# Shaping a nanobody against a Burkholderiales carrier domain

The target, a carrier domain-containing protein from Burkholderiales: MSQERFKKVCEAFQSAFGTDPGAIRENSEPGDIPGWDSLGHVRLVAELEQVFGTSFEVDEVMEMEDISAILRLLAAKGY

The starting binder, a nanobody: QVQLQESGGGLVQAGGSLRLSCAASGNISSIYIVGWYRQAPGKERELVAGINRIDITGYADSVKGRFTISRDNAKNTVYLQMNSLKPEDTAVYYCAVSTRPSFPSRLDFDYWGQGTQVTVSS

In silico complex, binder last:
């Protein structure tokens, strides 16, 4: 597992929502983190794409149900 | 078993708008993700928008900023608002449902509607 992957995910959340990294849990969902709603998810995905230098498909975006899902998706993509 | 019925298709001039509806019935508690696909003549079908159980949405680059997916849980209906329509959006639009996660595989859709034709004239 990657401290680096988690750190980069936290950077994306900070950029999208101003989230304190200490408030992020692997089981955090939209609604648990202020700003992470339907519209905010669009910003979050853009920040994730920027931080990791990749792009996400529609189905990948929809499976980002919590932090753990985001981490697993990034690992599967080789990041 | 999930049954899906699309409505709202039709003929519209370029620049116009349409709203598609997908009403779900049957075992609706099993729905994981609802998606809208489209298939133009001679083309492979394309997943253009989707929405999951907690209202996370995704859009294909070809429709971002123009299409909006939303859900009315009281009516078990998902909508696709299509604005700024182009002739290239002409296709049969299908509502589809997945009932299970697919990580790390691509998402697989188990149940499909019959489709509704959208025709955008220039």
């Amino acid at each position: 597992m990657s401290q680096e992957r988690f750190k980069k995910v936290c950077e994306a959340f900070q950029s999208a929502f101003g989230t304190d990294p200490g408030a992020i849990r692997e089981n955090s969902e939209p609604g648990d983190i202020p700003g992470w709603d339907s519209l905010g998810h669009v910003r979050l995905v853009a920040e994730l794409e920027q931080v990791f230098g990749t792009s996400f498909e529609v189905d990948e975006v929809m499976e980002m149900e919590d932090i753990s899902a985001i981490l697993r998706l990034l690992a599967a993509k080789g990041y | 078993q999930v049954q899906l019925q699309e409505s709202g298709g039709g003929l519209v001039q370029a620049g116009g708008s349409l709203r598609l509806s997908c009403a779900a019935s049957g075992n609706i508690s099993s729905i994981y993700i609802v998606g809208w696909y489209r298939q133009a003549p001679g083309k492979e079908r394309e997943l253009v928008a989707g929405i999951n159980r907690i209202d996370i949405t995704g859009y294909a680059d070809s429709v971002k900023g123009r299409f909006t997916i939303s859900r009315d849980n009281a009516k078990n209906t998902v909508y696709l608002q299509m604005n700024s329509l182009k002739p290239e959006d002409t296709a049969v639009y299908y509502c589809a449902v997945s009932t299970r996660p697919s990580f790390p595989s691509r998402l697989d859709f188990d149940y499909w509607g019959q489709g509704t034709q959208v025709t955008v004239s220039s």

The site combines helical residues, including the target's P30, H41 and M62, with neighbouring loops. The nanobody's CDR2 loop covers P30 and H41, while CDR3 meets the acidic D59 and E63.

Structures and binding outcomes here are model predictions, and experiments might disagree. Numbering runs sequentially along each chain, not by an antibody scheme. Swaps are always in the binder, and each round is compared with the reference, the best design so far.

## Around the target's M62 and E63

Round 1 swaps I51→K in CDR2, where the isoleucine only grazes the target's M62. Does this improve binding?

Result: No, predicted binding is neither better nor worse. Lysine is just as peripheral, which may explain the tie, and I51 stays.

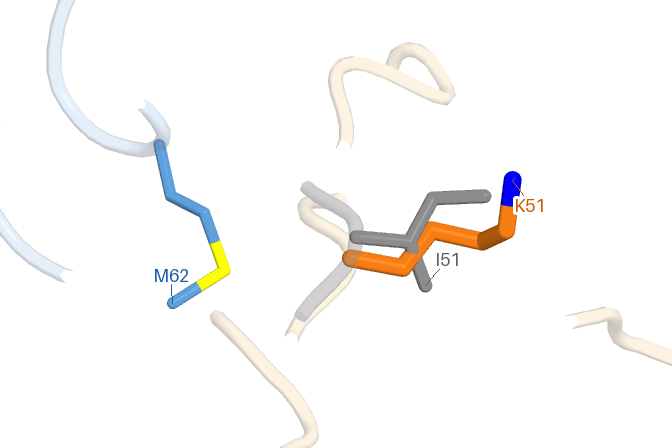
I51→K near M62, with the old side chain gray, the new one orange and the target's residues blue. Here and below, any dashes link polar atoms that lie close in one sampled model; the text follows the consensus of the predictions, so the two can differ.

Round 2 tries P101→R in CDR3, replacing a proline that brushes the target's E63. Does binding survive intact?

Result: Yes, it is predicted to be about the same. Arginine forms a salt bridge with the target's E65, but the cost of shedding water may offset that gain. P101 stays.

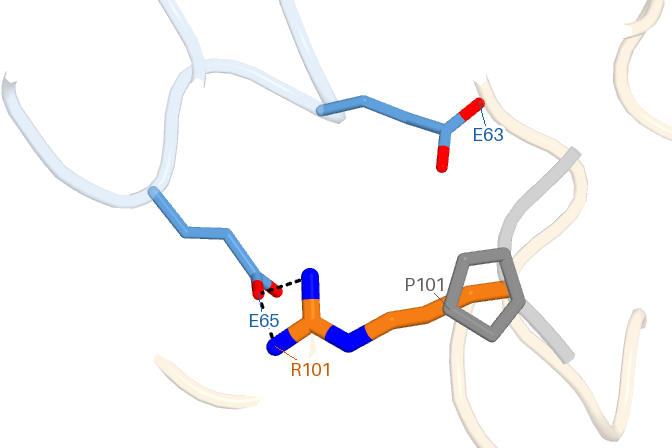
P101→R with the target's E63 and E65.

## The P30 patch and the M62 surface

Round 3 pairs I54→L with I56→F. Both isoleucines rest on the target's P30, and I56 also reaches H41. Keep or toss?

Result: Keep; predicted binding improves, making this the reference. L54 lies against the target's E65, while F56 spreads over P30, W36, D37, S38 and H41. A broad ring plausibly fills this patch better, though the swaps are not tested separately.

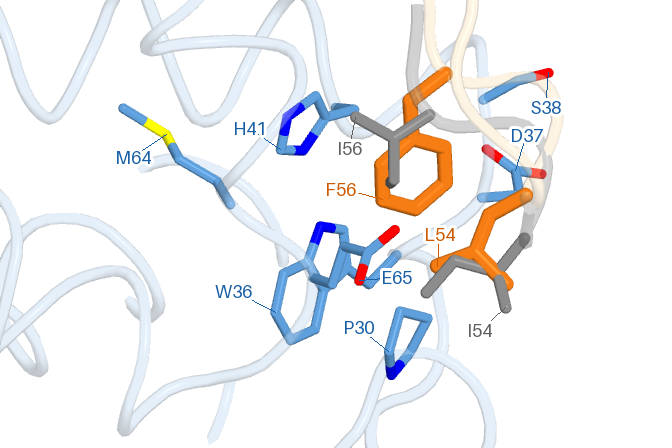
I54→L and I56→F with the target's P30, W36, H41 and E65.

Round 4 makes I33→F in CDR1 and L107→I in CDR3. I33 sits on the target's M62, while L107 leans on D59 and hydrogen-bonds to it through its own backbone. Is this an improvement?

Result: Yes, a predicted improvement, and both swaps carry forward. F33 stays on M62, and I107 touches D59, M62 and E63. Closer nonpolar cover of the methionine may outweigh contacts lost elsewhere, including the binder's R53 salt bridge to E65.

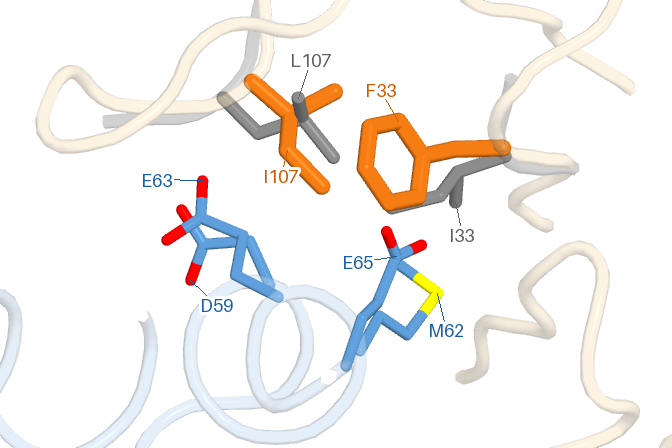
I33→F and L107→I with the target's D59, M62 and E63.

Round 5 combines F33→L and Y59→F. F33 contacts the target's M62, and Y59 skims V58. Does binding come through intact?

Result: No, it is predicted to weaken, so neither swap is kept. L33 still meets M62, but the binder's I107 loses M62 and E63. The ring at 33 may help organize this surface, although either swap could be responsible.

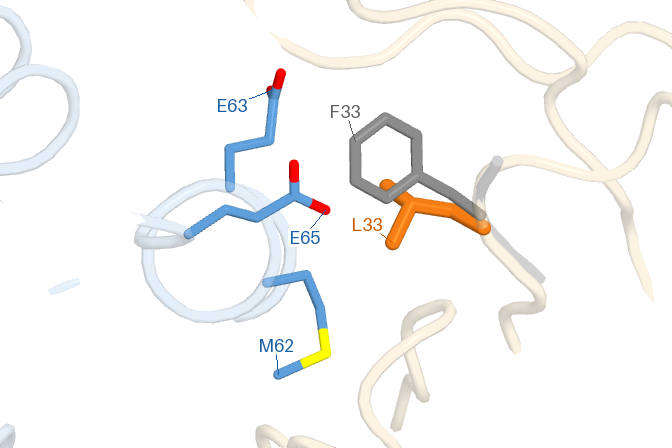
F33→L with the target's M62, E63 and E65.

## The acidic edge and its neighbours

Round 6 introduces L54→R and S105→D. L54 touches the target's P30 and E65, while S105 hardly reaches E63. Keep or toss?

Result: Toss; predicted binding is far worse. The variant has no reliable modelled placement, so contacts cannot explain the loss. Aspartate near the acidic E63 is one suspect.

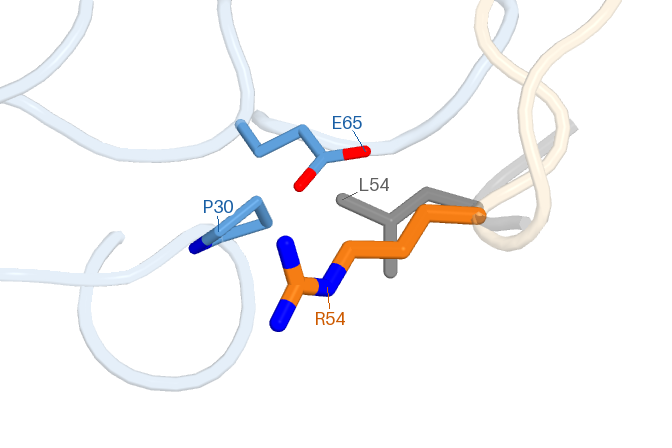
L54→R, laid onto the reference's pose, with the target's P30 and E65.

Round 7 couples Y59→F with F109→Y. Y59 only brushes the target's V58, as F109 does M62. Does this variant bind better?

Result: Yes, in the prediction, and it becomes the reference. The binder's F59 remains marginal, while Y109 hydrogen-bonds to the target's D59, which loses its salt bridge with R106. A hydroxyl suits a carboxylate, but the gain belongs to the pair of swaps.

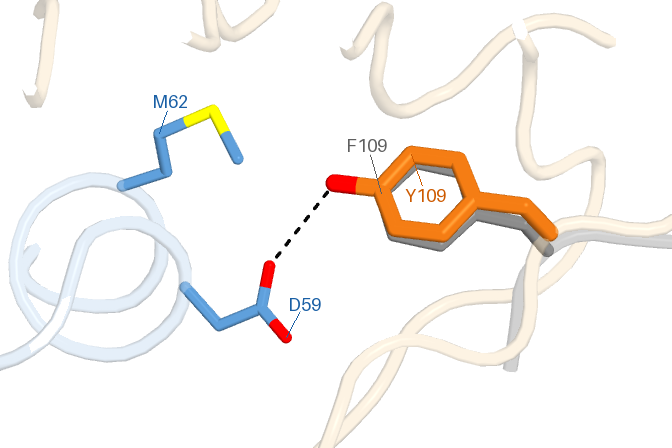
F109→Y with the target's D59 and M62.

Round 8 tests F59→L and I107→Q. F59 skims the target's V58, while I107 lies against D59 and E63, with a backbone hydrogen bond to D59. Does binding hold?

Result: No, predicted binding drops sharply, and the reference stands. L59 is still peripheral, but Q107 makes no lasting contact. Flexible, polar glutamine probably settles here less readily than leucine or isoleucine.

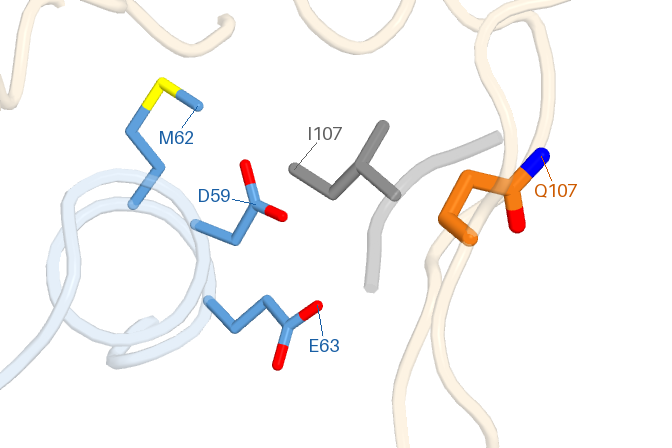
I107→Q with the target's D59, M62 and E63.

Round 9 makes F56→Y and F103→E. F56 covers the target's P30 patch, and F103 rests on A69, R72 and L73. Keep or toss?

Result: Toss; computed binding is much worse. Y56 retains the patch and adds a hydrogen bond to the backbone of the target's W36, whereas E103 merely grazes E63. Trading a nonpolar contact for a charge near another acid is the likelier cause.

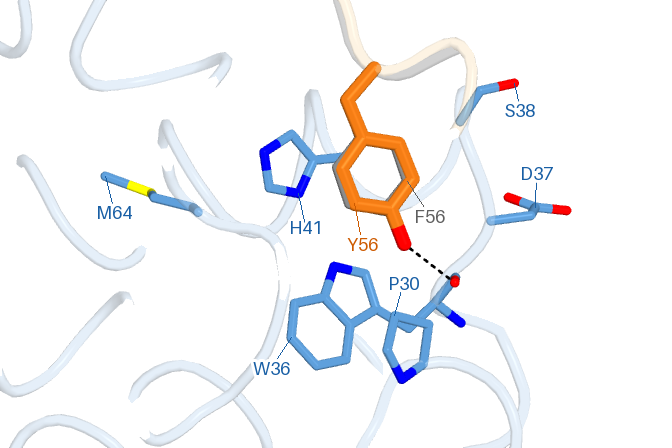
F56→Y with the target's P30, W36, D37, S38 and H41.

Round 10 tries Y109→W alone, replacing the tyrosine that hydrogen-bonds to the target's D59. Is it an improvement?

Result: No, the prediction is about level, and Y109 stays. W109 leans on the target's M62, and the binder's R106 regains its salt bridge to D59. These may compensate, suggesting that the tyrosine's hydrogen bond is replaceable.

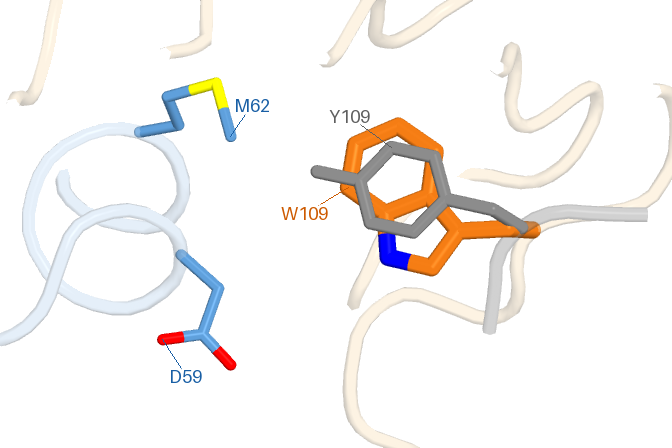
Y109→W with the target's D59 and M62.

## CDR2 between P30 and E65

Round 11 pairs G50→W with L54→H. G50 scarcely meets the target's V58 and M62, while L54 rests on E65. Does binding survive?

Result: No, it is predicted to weaken greatly, and both swaps are dropped. No dependable pose emerges to show why. Tryptophan may not fit in a glycine's space.

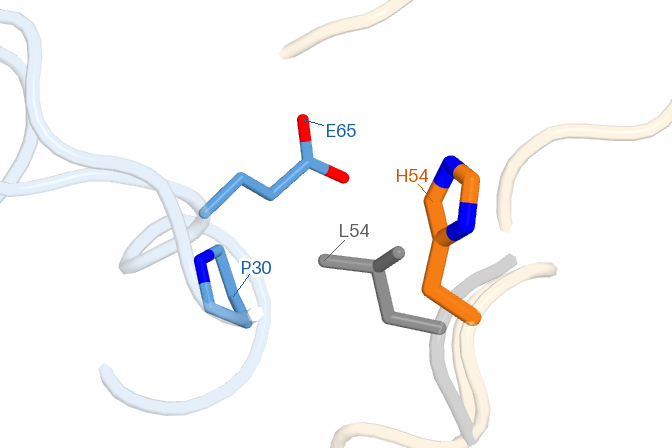
L54→H, laid onto the reference's pose, with the target's P30 and E65.

Round 12 tests L54→M and F56→W. L54 contacts the target's E65, and F56 spans P30, W36, D37, S38 and H41. Keep or toss?

Result: Toss; modelled binding falls steeply. M54 still touches E65, while W56 loses the target's W36 and the binder's F103 loses A69. The double ring may be too bulky, though these modest changes hardly explain so large a fall.

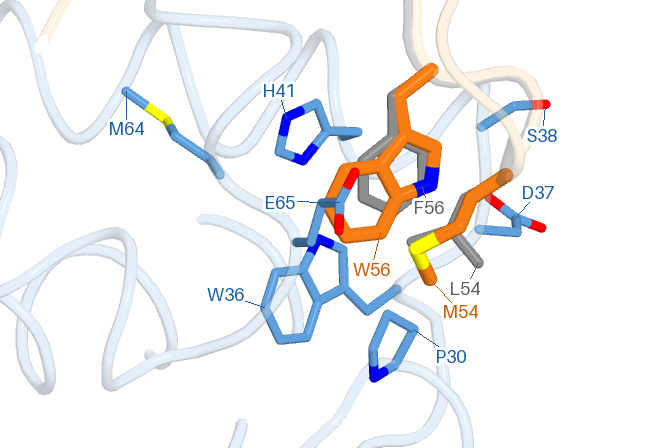
L54→M and F56→W with the target's P30, W36, H41 and E65.

Round 13 combines L54→I and T57→A. L54 sits against the target's E65, and T57 brushes V42 and V61. Does binding improve?

Result: No, a predicted regression, so the reference stands. I54 keeps E65, and A57 grazes only V61. The contacts say little, but altered branching at either position could reshape the loop.

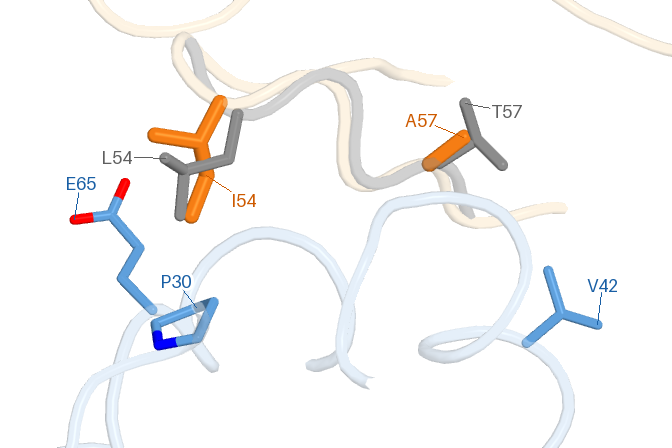
L54→I and T57→A with the target's P30, V42 and E65.

Round 14 makes R53→Y alone. In the reference, this arginine has no consistent partner on the target. Does binding stay intact?

Result: Yes, and it is predicted to improve, giving a new reference. Y53 both lies against the target's E65 and hydrogen-bonds to it. Its stiffer ring probably holds that contact more steadily than arginine does.

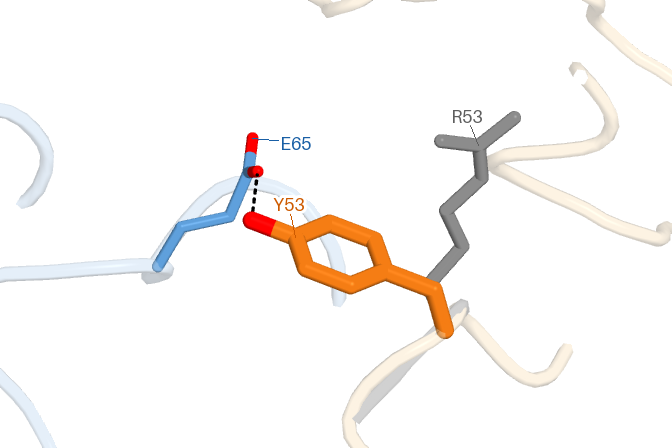
R53→Y with the target's E65.

Round 15 tries L54→Y and D55→A. L54 touches the target's E65, while D55 just reaches S38. Keep or toss?

Result: Toss; predicted binding worsens greatly. Y54 touches the target's P30 and E65 and hydrogen-bonds to E29, but the binder's Y53 loses its hold on E65. The new ring may crowd its neighbour, or D55 may have been supporting the loop.

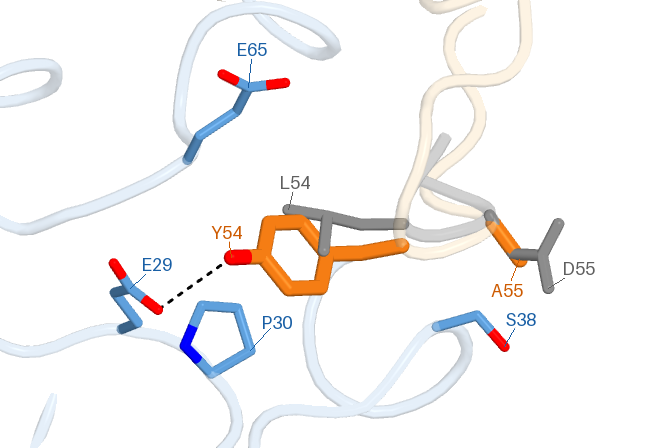
L54→Y and D55→A with the target's E29, P30, S38 and E65.

Round 16 makes N52→W and F56→Q. N52 touches the target's M62 and hydrogen-bonds to its backbone, while F56 covers P30, W36, S38 and H41. Is this an improvement?

Result: No, a large predicted regression, and neither swap is kept. The pose is too uncertain to read. Replacing both a compact hydrogen-bonding residue and a well-placed ring plausibly removes too much support.

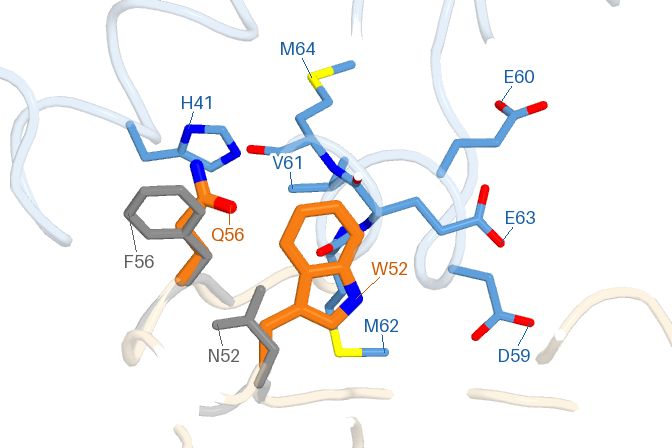
N52→W and F56→Q, laid onto the reference's pose, with the target's H41, V61, M62 and E63.

## The whole interface

The best design comes from round 14 and carries I33→F, R53→Y, I54→L, I56→F, Y59→F, L107→I and F109→Y. It is predicted to bind far better than the start, with a confidently modelled interface.

Its sequence: QVQLQESGGGLVQAGGSLRLSCAASGNISSIYFVGWYRQAPGKERELVAGINYLDFTGFADSVKGRFTISRDNAKNTVYLQMNSLKPEDTAVYYCAVSTRPSFPSRIDYDYWGQGTQVTVSS

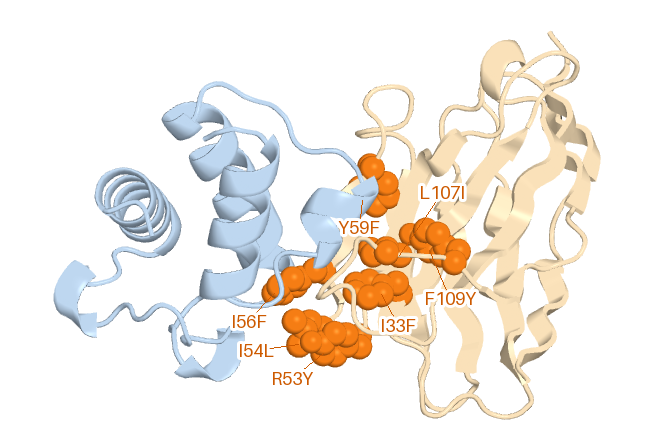
The final complex, with the target pale blue, the binder pale orange and side chains that differ from the start as orange spheres.

## What this target wants

The predictions favor nonpolar cover of the target's M62 by the binder's F33 and I107, with a compact N52 bonding to its backbone. They favor phenylalanine at 56 over the P30 and H41 patch, with L47 against V58 and D59, and F103 against R72.

At the target's acids, they favor side chains that offer close contact as well as hydrogen bonds. Y53 on E65, beside L54, is the only gain traced to a single swap. Y109 suits D59, though tryptophan at 109 does about as well. Adding positive charge at 51 or 101 brings no predicted benefit.

The predictions discourage acids at 103 or 105, glutamine at 56 or 107, tryptophan at 50, 52 or 56, and replacing L54. All of those changes come from paired swaps, so they are cautions rather than firm rules.